A tryptophan on a helix of bacterial ribonuclease H, an enzyme that cuts the RNA strand of RNA–DNA hybrids, stands out in a largely polar site rich in asparagines. A 93-residue minibinder meets this site mainly through its third helix. All structures and outcomes here are computed, with no binding measured.

Target: MSDAVEIYTDGACSGNPGPGGWGVLIRELDKEDTEISGGEKDTTNNRMELLAAIKALESIENNKEIIIYTDSNYVKDGITQWISNWKKNNWKTSNKKPVKNIDLWKELDNVIQNKKINWKWVKGHDGNEGNEKADFLARSALNNL

Starting binder: LEELKKEARKALDETLEEAKKRLSPEKFKRIKKRAIKQVNEFLDELEDFYRKYIAKGDDPSELALQFLLSFFYSKMEYFEQSFDYWISKLAEQ

Computed backbone of the complex, before any changes:
């Protein structure tokens, strides 16, 4: 296990829109794992994936190196490609419409500032124990609504 | 299932009509080939999920159907953003 804070995130949703949940597992060397989660009654899967990342990063001090795992291509492509383009285009699509989920994208962009983050994409539910725990947390939060 | 596939292909056609207006014929052919491939691969995944978890018997759980819908529309939203990005990048070249 590295000295970096390891974070596993997942979102879940039933319907579009519908009840959803997000789950986060945080691992640090020489500490017990931290698990956080939450649910919303009228949301989407992509919003829950974004919110999981936001909530995870809000909980981490700026002086920590972070490795964050997600199985969401939506989150990954936004972080690695789309946000920089959106910031140049005043958060508009090529058709001059506001970016969908702009509220969460702006919040995510804000919480990633001044942090050392290494994003790792994992295949959905391909035996990664951290992501399986994050999935369980997200689904449990959804089911407790 | 066939209604969801029809919806996905209609959205793809609309995206490709817009791309055709903004891109050279060569760039349009490139994005068209990529977009069709990605959507077809997704529709195959969608069908596999449907046949494995929903089409078995005559009364699939409401929860399974709602997860299928969430899966479908989350991917459709992803494709909309992804194709908008790629079309804009190709138009800049």
């Amino acid at each position: 296990m590295s000295d970096a804070v390891e974070i596993y995130t997942d979102g879940a949703c039933s319907g579009n829109p519908g009840p959803g949940g997000w789950g986060v597992l945080i691992r640090e060397l020489d500490k017990e794992d931290t698990e956080i989660s939450g649910g919303e009654k009228d949301t989407t899967n992509n919003r829950m994936e974004l919110l999981a990342a936001i909530k995870a990063l809000e909980s981490i001090e700026n002086n920590k190196e972070i490795i964050i795992y997600t199985d969401s291509n939506y989150v990954k492509d936004g972080i690695t490609q789309w946000i920089s383009n959106w910031k140049k285009n005043n958060w508009k699509t090529s058709n001059k419409k506001p970016v969908k989920n702009i509220d969460l994208w702006k919040e995510l962009d804000n919480v990633i500032q001044n942090k050392k983050i290494n994003w790792k994409w994992v295949k959905g539910h391909d035996g990664n124990e951290g992501n399986e725990k994050a999935d369980f947390l997200a689904r449990s939060a959804l089911n407790n609504l | 299932l066939e209604e969801l596939k029809k919806e996905a292909r209609k959205a793809l056609d609309e995206t490709l009509e817009e791309a055709k207006k903004r891109l050279s014929p060569e760039k349009f052919k490139r994005i068209k080939k990529r977009a069709i491939k990605q959507v077809n691969e997704f529709l195959d995944e969608l069908e596999d999920f449907y046949r494995k978890y929903i089409a078995k018997g005559d009364d699939p759980s409401e929860l399974a159907l709602q997860f299928l819908l969430s899966f479908f529309y989350s991917k459709m939203e992803y494709f909309e953003q992804s194709f908008d990005y790629w079309i804009s990048k190709l138009a800049e070249q």

Every mutation is in the binder. Each trial is made from and compared with the reference, the best design so far.

## Trial 1

Do R22H, E77A, Y78L and D84N together improve or worsen binding?

Result: They are predicted to worsen it greatly. No reliable complex emerges. In the reference, binder Glu77 hydrogen-bonds to target Asn46 and Asn101, while binder Tyr78 lies against target Asn73, Tyr74 and Trp82 and hydrogen-bonds to target Asp77. Alanine and leucine cannot make those bonds. Both binder residues that bond to target Ser94 also change, so blame is hard to assign.

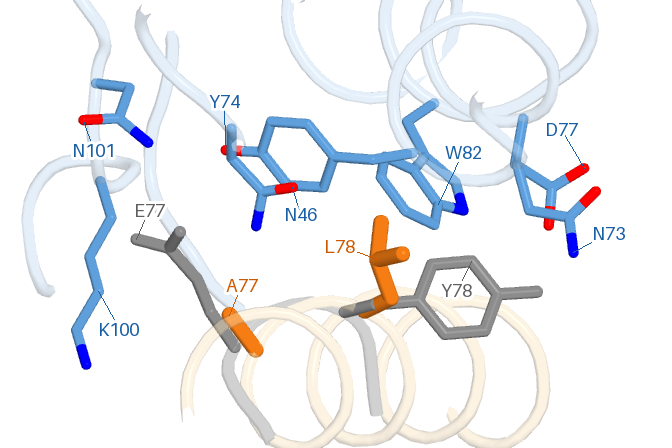
Y78L and E77A on the reference pose near target Asn46, Asp77 and Trp82, with old side chains gray, new ones orange and target residues blue. Dashes in these pictures mark polar contacts in a single prediction; the discussion ignores those that don't recur across predictions.

## Trial 2

Where does the variant with L63Q, Y78L, Q81W and D84L stand?

Result: Far behind the reference in predicted binding. Its placement is uncertain. Besides losing the tyrosine, it gives up the side chain of binder Asp84, which bonds to target Ser94. Tryptophan may also be too bulky where binder Gln81 meets target Trp82 and Trp86.

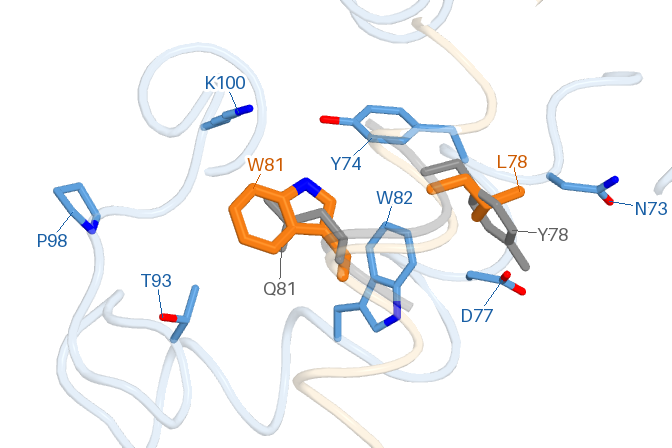
Q81W and Y78L near target Tyr74, Asp77 and Trp82.

## Trial 3

What is the verdict on R22L, S70R, Y78F and Q81R: tighter, looser or the same?

Result: Much looser, by prediction. The binder again finds no dependable position. Phenylalanine keeps the ring at binder position 78 but lacks the hydroxyl for target Asp77. That may matter, though the new arginines could also crowd the interface.

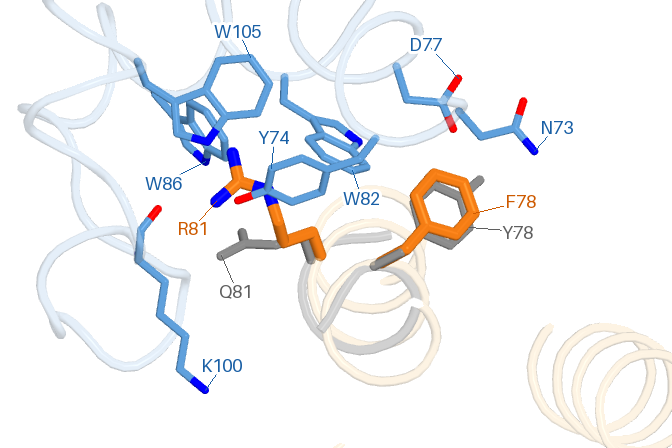
Q81R and Y78F on the reference pose, near target Asp77, Trp82 and Trp86.

## Trial 4

Do L63I, S70D, E80S and S82N bring about stronger binding?

Result: No, predicted binding weakens. Binder Asp70 touches target Gly15 but loses the serine's bond to the target Cys13 backbone, and binder Ser80 gives up the salt bridge to target Lys100. Binder Gln66 also lets go of target Gly15. These losses apparently outweigh a new hydrogen bond from binder Asn82 to target Trp82.

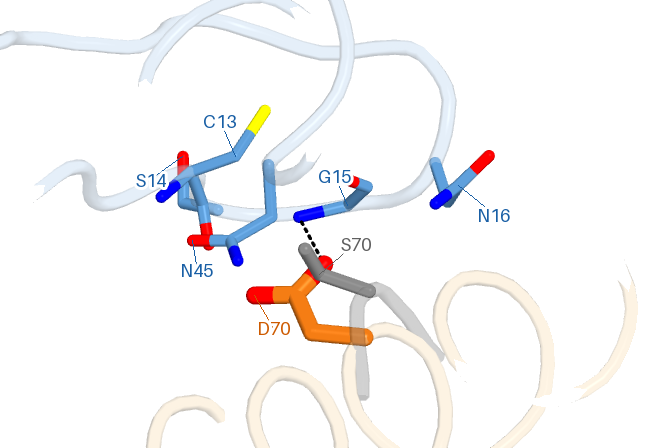
S70D beside target Cys13, Gly15 and Asn16.

## Trial 5

Should R22L, I54V, Q66R and F71L be considered a gain of binding?

Result: Yes, a predicted gain. Binder Arg66 keeps the glutamine's contacts with target Ser14 and Gly15 and adds hydrogen bonds to the Ser14 side chain and backbone. Long and rich in donors, arginine suits this loop and is the likeliest contributor, although it is not tested alone. The other new residues make no lasting target contact, so the bond from binder Arg22 to target Ser94 seems dispensable. All four mutations enter the reference.

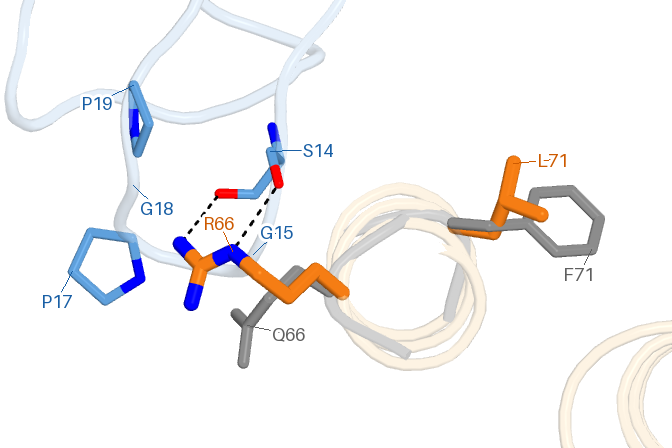
Q66R and F71L, shown with target Ser14, Gly15 and Pro19.

## Trial 6

What is the expected outcome of L69V, S82Q, D84E and E92K?

Result: Probably unchanged binding. Binder Glu84 reproduces the aspartate's contacts with target Thr93 and Ser94, suggesting that either acid fits. Binder Gln82 gains a hydrogen bond to target Trp82 and binder Val69 rests on target Gly15, without net benefit. The reference stays.

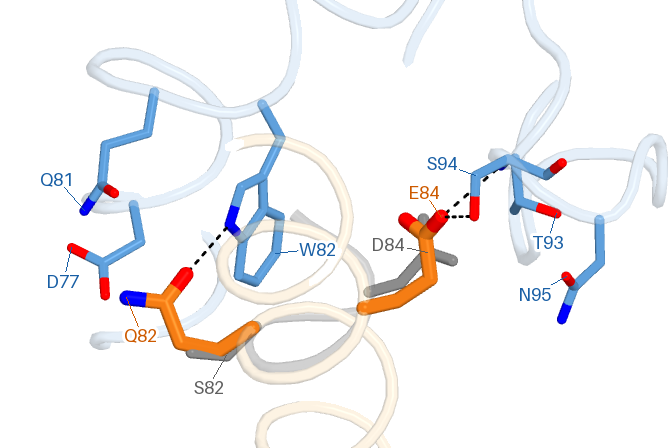
D84E and S82Q near target Trp82, Thr93 and Ser94.

## Trial 7

Do K75H, E77L, E80Q and K89T improve or worsen binding?

Result: They worsen predicted binding sharply. The binder shifts on the target. Its Leu77 cannot hydrogen-bond to target Asn46 and Asn101 and settles against target Asn45. Its Gln80, now uncharged, leaves target Lys100 for Asn16 and Thr44. The two glutamates plausibly help hold the helix in register.

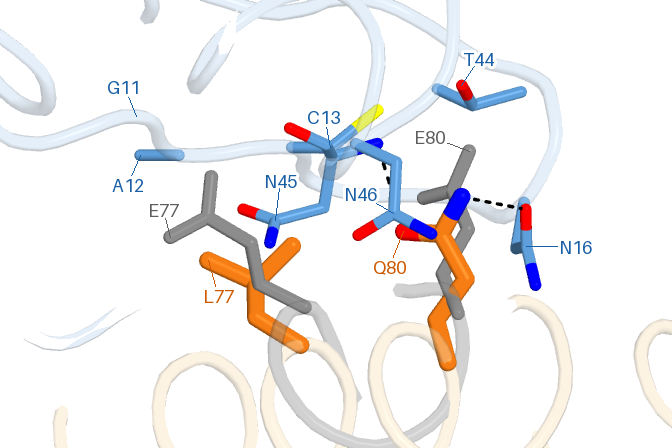
E77L and E80Q, with the old binder laid onto the new pose, near target Asn16, Thr44 and Asn45.

## Trial 8

Where does the variant with Y78L, Q81S, S82M and D84S stand?

Result: Far behind the reference, as modelled. No trustworthy arrangement is found. Smaller side chains replace those that cover target Trp82, and the acid facing target Ser94 goes too. As in the earlier Y78L trials, binder position 84 changes alongside, so their effects cannot be separated.

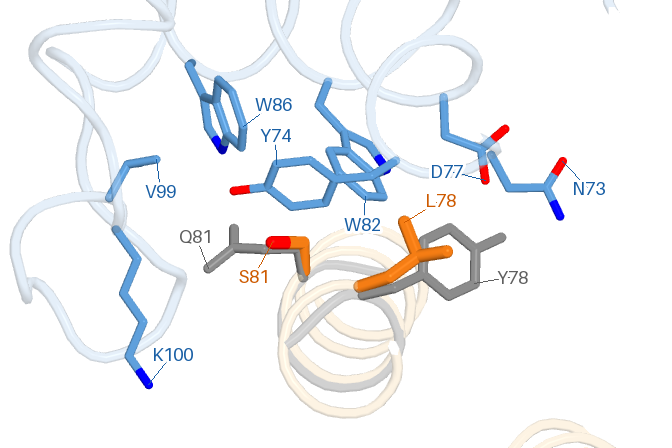
Y78L and Q81S on the reference pose, near target Tyr74, Trp82 and Trp86.

## Trial 9

Tighter, looser or the same with E18D, I36V, S70M and Q81A?

Result: Tighter, by prediction. Binder Met70 trades the serine's hydrogen bond for broader packing across target Cys13, Gly15 and Asn45, perhaps because its flexible chain can follow the surface. On the binder's first helix, Asp18 bonds to target Asn95, which the glutamate only grazed. Binder Ala81 still touches target Trp82, though no longer Trp86. Credit cannot be divided, and all four mutations carry forward.

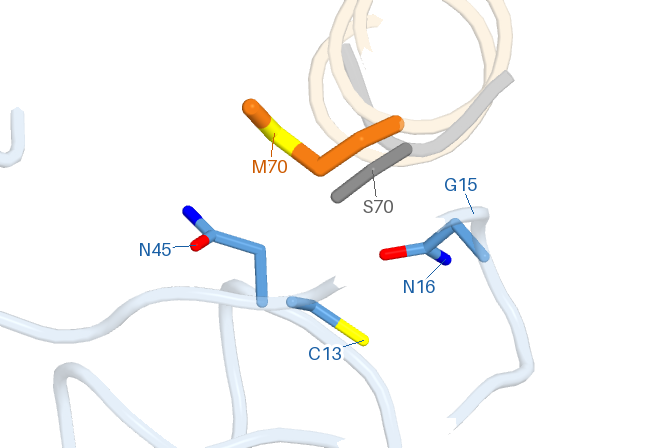
S70M beside target Cys13, Gly15 and Asn45.

## Trial 10

Do R66S, M70H, Y73L and K89N bring about stronger binding?

Result: No, computed binding weakens greatly. Binder Ser66 only brushes target Ser14, and binder His70 loses the methionine's packing, so the hold on this loop largely disappears. Binder Leu73 still meets target Asn16. Removing the positive charge of binder Lys89 from beside target Lys88 does not compensate.

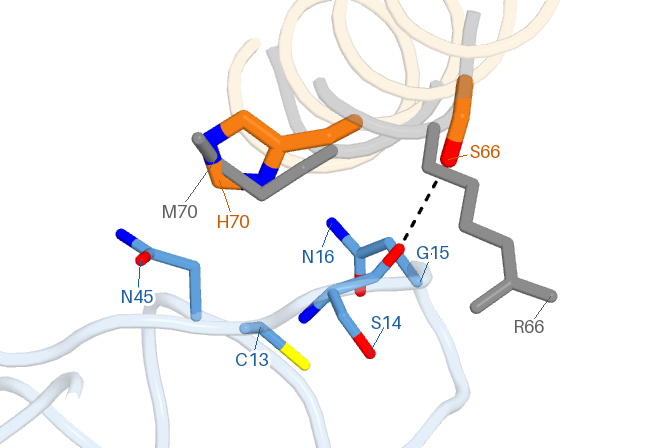
M70H and R66S near target Cys13, Ser14 and Gly15.

## Trial 11

Does the variant with R66D, Y78E, E80D and S88Q gain binding?

Result: No, it is predicted to lose binding. Binder Glu78 abandons target Tyr74 and Trp82 and sets a negative charge beside target Asp77. Binder Asp80, shorter than glutamate, no longer reaches target Lys100, and binder Asp66 hardly meets the loop. New bonds from binder Gln88 to target Asn85, Asn89 and the Lys92 backbone may soften the loss.

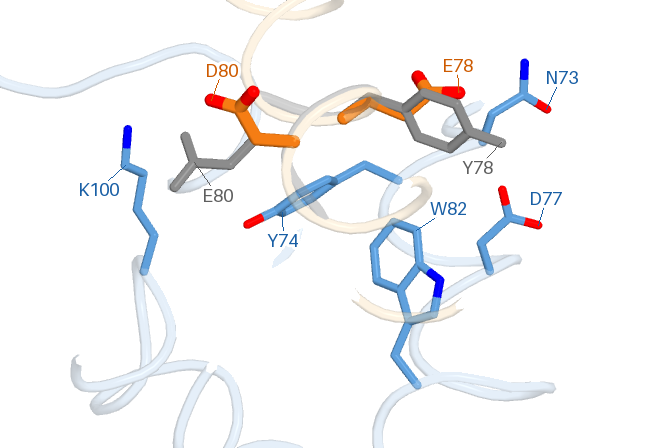
Y78E and E80D near target Asp77, Trp82 and Lys100.

## Trial 12

What is the expected outcome of E77I, E80D, A81E and Y85F?

Result: Probably much diminished binding. The model cannot place the binder convincingly. Isoleucine offers no hydrogen bonds to target Asn46 and Asn101, the acid facing target Lys100 is shortened again, and a charge arrives beside target Trp82. The role of Y85F cannot be read from this trial.

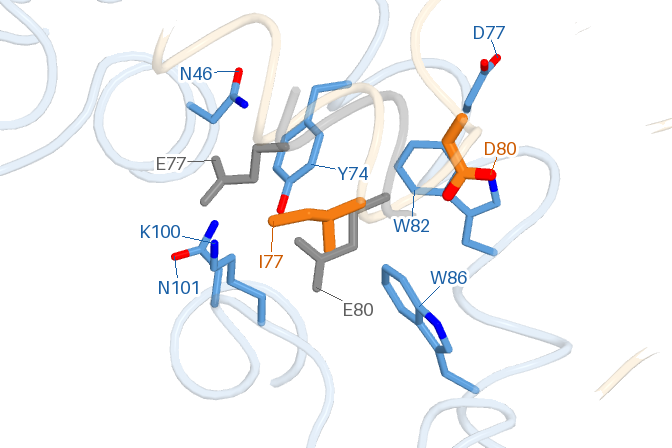
E77I and E80D on the reference pose, near target Asn46, Lys100 and Asn101.

## Trial 13

Do R66L, M70F, S74A and Y78M improve or worsen binding?

Result: The prediction is much worse. Binder Met78 keeps much of the tyrosine's packing but has no bond to target Asp77. Binder Leu66 loses the loop, and binder Phe70 misses target Gly15. Binder Ala74 retains the bond to target Asn46, which comes from the binder's backbone. Hydrophobic contact seems a poor substitute for the lost polar bonds.

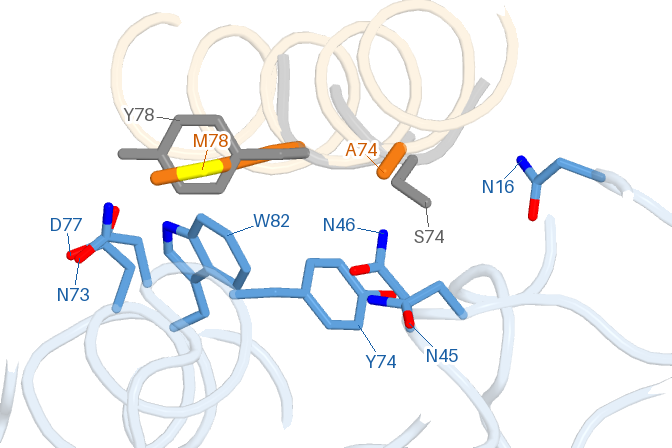
Y78M and S74A near target Asn46, Asp77 and Trp82.

## Trial 14

Where does the variant with M70Y, E77Y, Y78F and K89Y stand?

Result: Far behind the reference in the prediction. No credible complex forms. Rigid rings may fit poorly where binder Met70 and Glu77 lay, and binder position 78 again lacks its hydroxyl, but these explanations remain untested.

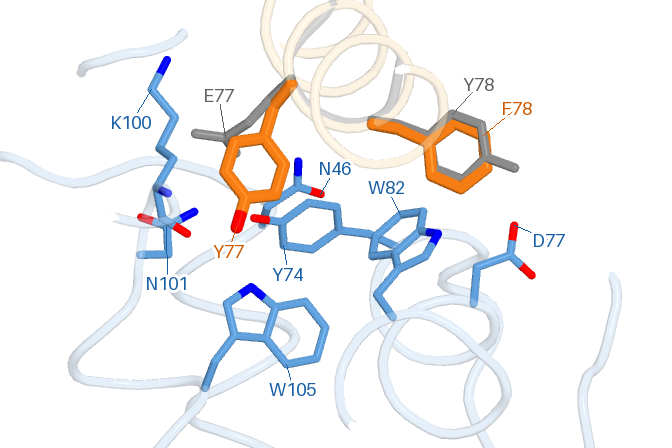
E77Y and Y78F on the reference pose, near target Asn46, Asp77 and Asn101.

## Trial 15

Tighter, looser or the same with D18Q, M70N, E77N and Y78M?

Result: Predicted to be far looser. Binder Asn77 bonds to target Asn46, Tyr74 and Asn101, and binder Asn70 to target Cys13 and Asn16. However, binder Met78 makes no bond to target Asp77, binder Gln18 makes none to target Asn95, and binder Arg66 slackens on the loop. New hydrogen bonds evidently need not repay those lost, though the contacts do not fully explain so large a drop.

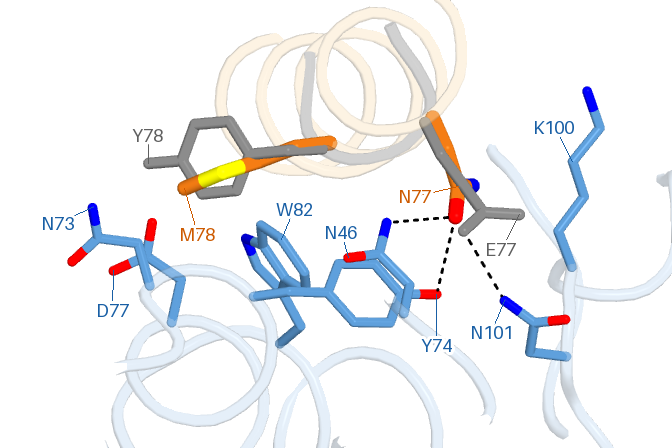
Y78M and E77N near target Asn46, Asp77 and Asn101.

## Trial 16

Do F67E, L69T, S82L and Y85F bring about stronger binding?

Result: Yes, stronger binding is predicted. The contacts change little and leave the gain largely unexplained. Binder Leu82 packs against target Trp82 as the serine did, perhaps offering a better nonpolar surface. Binder Phe85 keeps the tyrosine's contacts with target Gln81, Trp82 and Asn85, so that hydroxyl seems unnecessary. Binder Glu67 and Thr69 scarcely engage the target, while binder Met70 now also reaches target Asn16. All four mutations join the reference.

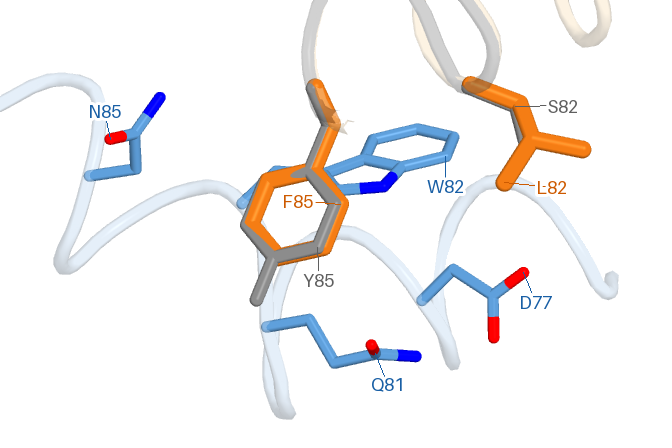
Y85F and S82L near target Gln81, Trp82 and Asn85.

## Trial 17

Should R66Q, M70T, E77N and K89N be considered a gain of binding?

Result: No, a predicted loss. Binder Gln66 keeps a bond to target Ser14 but releases Gly15. Binder Thr70 bonds to the backbone of target Cys13 and Gly15 yet covers less of the loop than methionine. Binder Asn77 preserves the bonds to target Asn46 and Asn101, without the glutamate's charge. A new salt bridge from binder Glu67 to target Arg139 does not make up the difference.

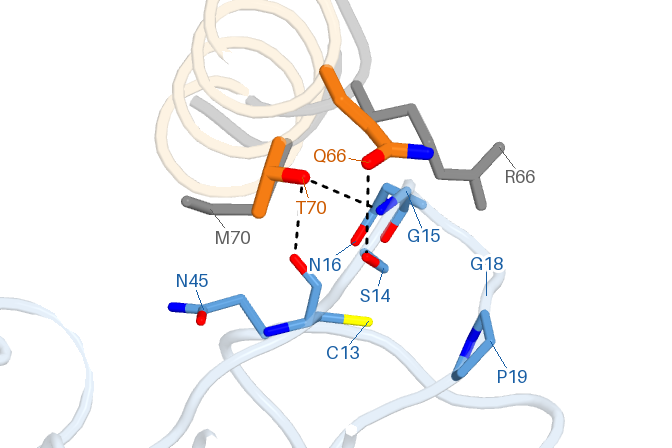
M70T and R66Q near target Cys13, Ser14 and Gly15.

## What the predictions favor

The best design comes from trial 16 and includes the mutations of trials 5 and 9. Its interface is modelled with confidence, and its predicted binding is far better than the start's.

Final binder: LEELKKEARKALDETLEDAKKLLSPEKFKRIKKRAVKQVNEFLDELEDFYRKYVAKGDDPSELALRELTMLFYSKMEYFEALFDFWISKLAEQ

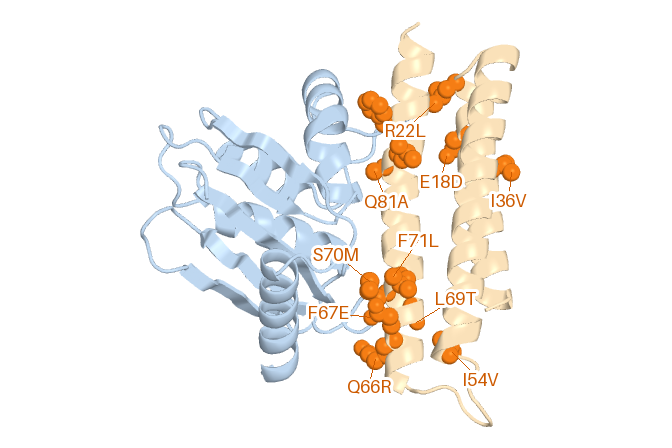
The final complex, with the target pale blue, the binder pale orange and side chains that differ from the start as orange spheres.

Because mutations always come in groups, these preferences are inferences. At the center, the predictions favor binder Tyr78, with a ring for target Tyr74 and Trp82 and a hydroxyl for target Asp77. They also favor binder Glu77 for target Asn46 and Asn101, and binder Glu80 for target Lys100. Every variant replacing any of these fares worse.

Along the target loop from Cys13 to Asn16, they favor the hydrogen-bonding reach of binder Arg66 and the flexible packing of binder Met70. Around target Trp82, they favor the nonpolar set of binder Ala81, Leu82 and Phe85. An acid of either length at binder position 84 suits target Ser94, and binder Asp18 suits target Asn95.

The changes to avoid, by these predictions, are hydrophobic residues at binder position 77, shorter or uncharged ones at 80, rings or charges at 70, bulky or charged ones at 81, and any loss of the tyrosine at 78.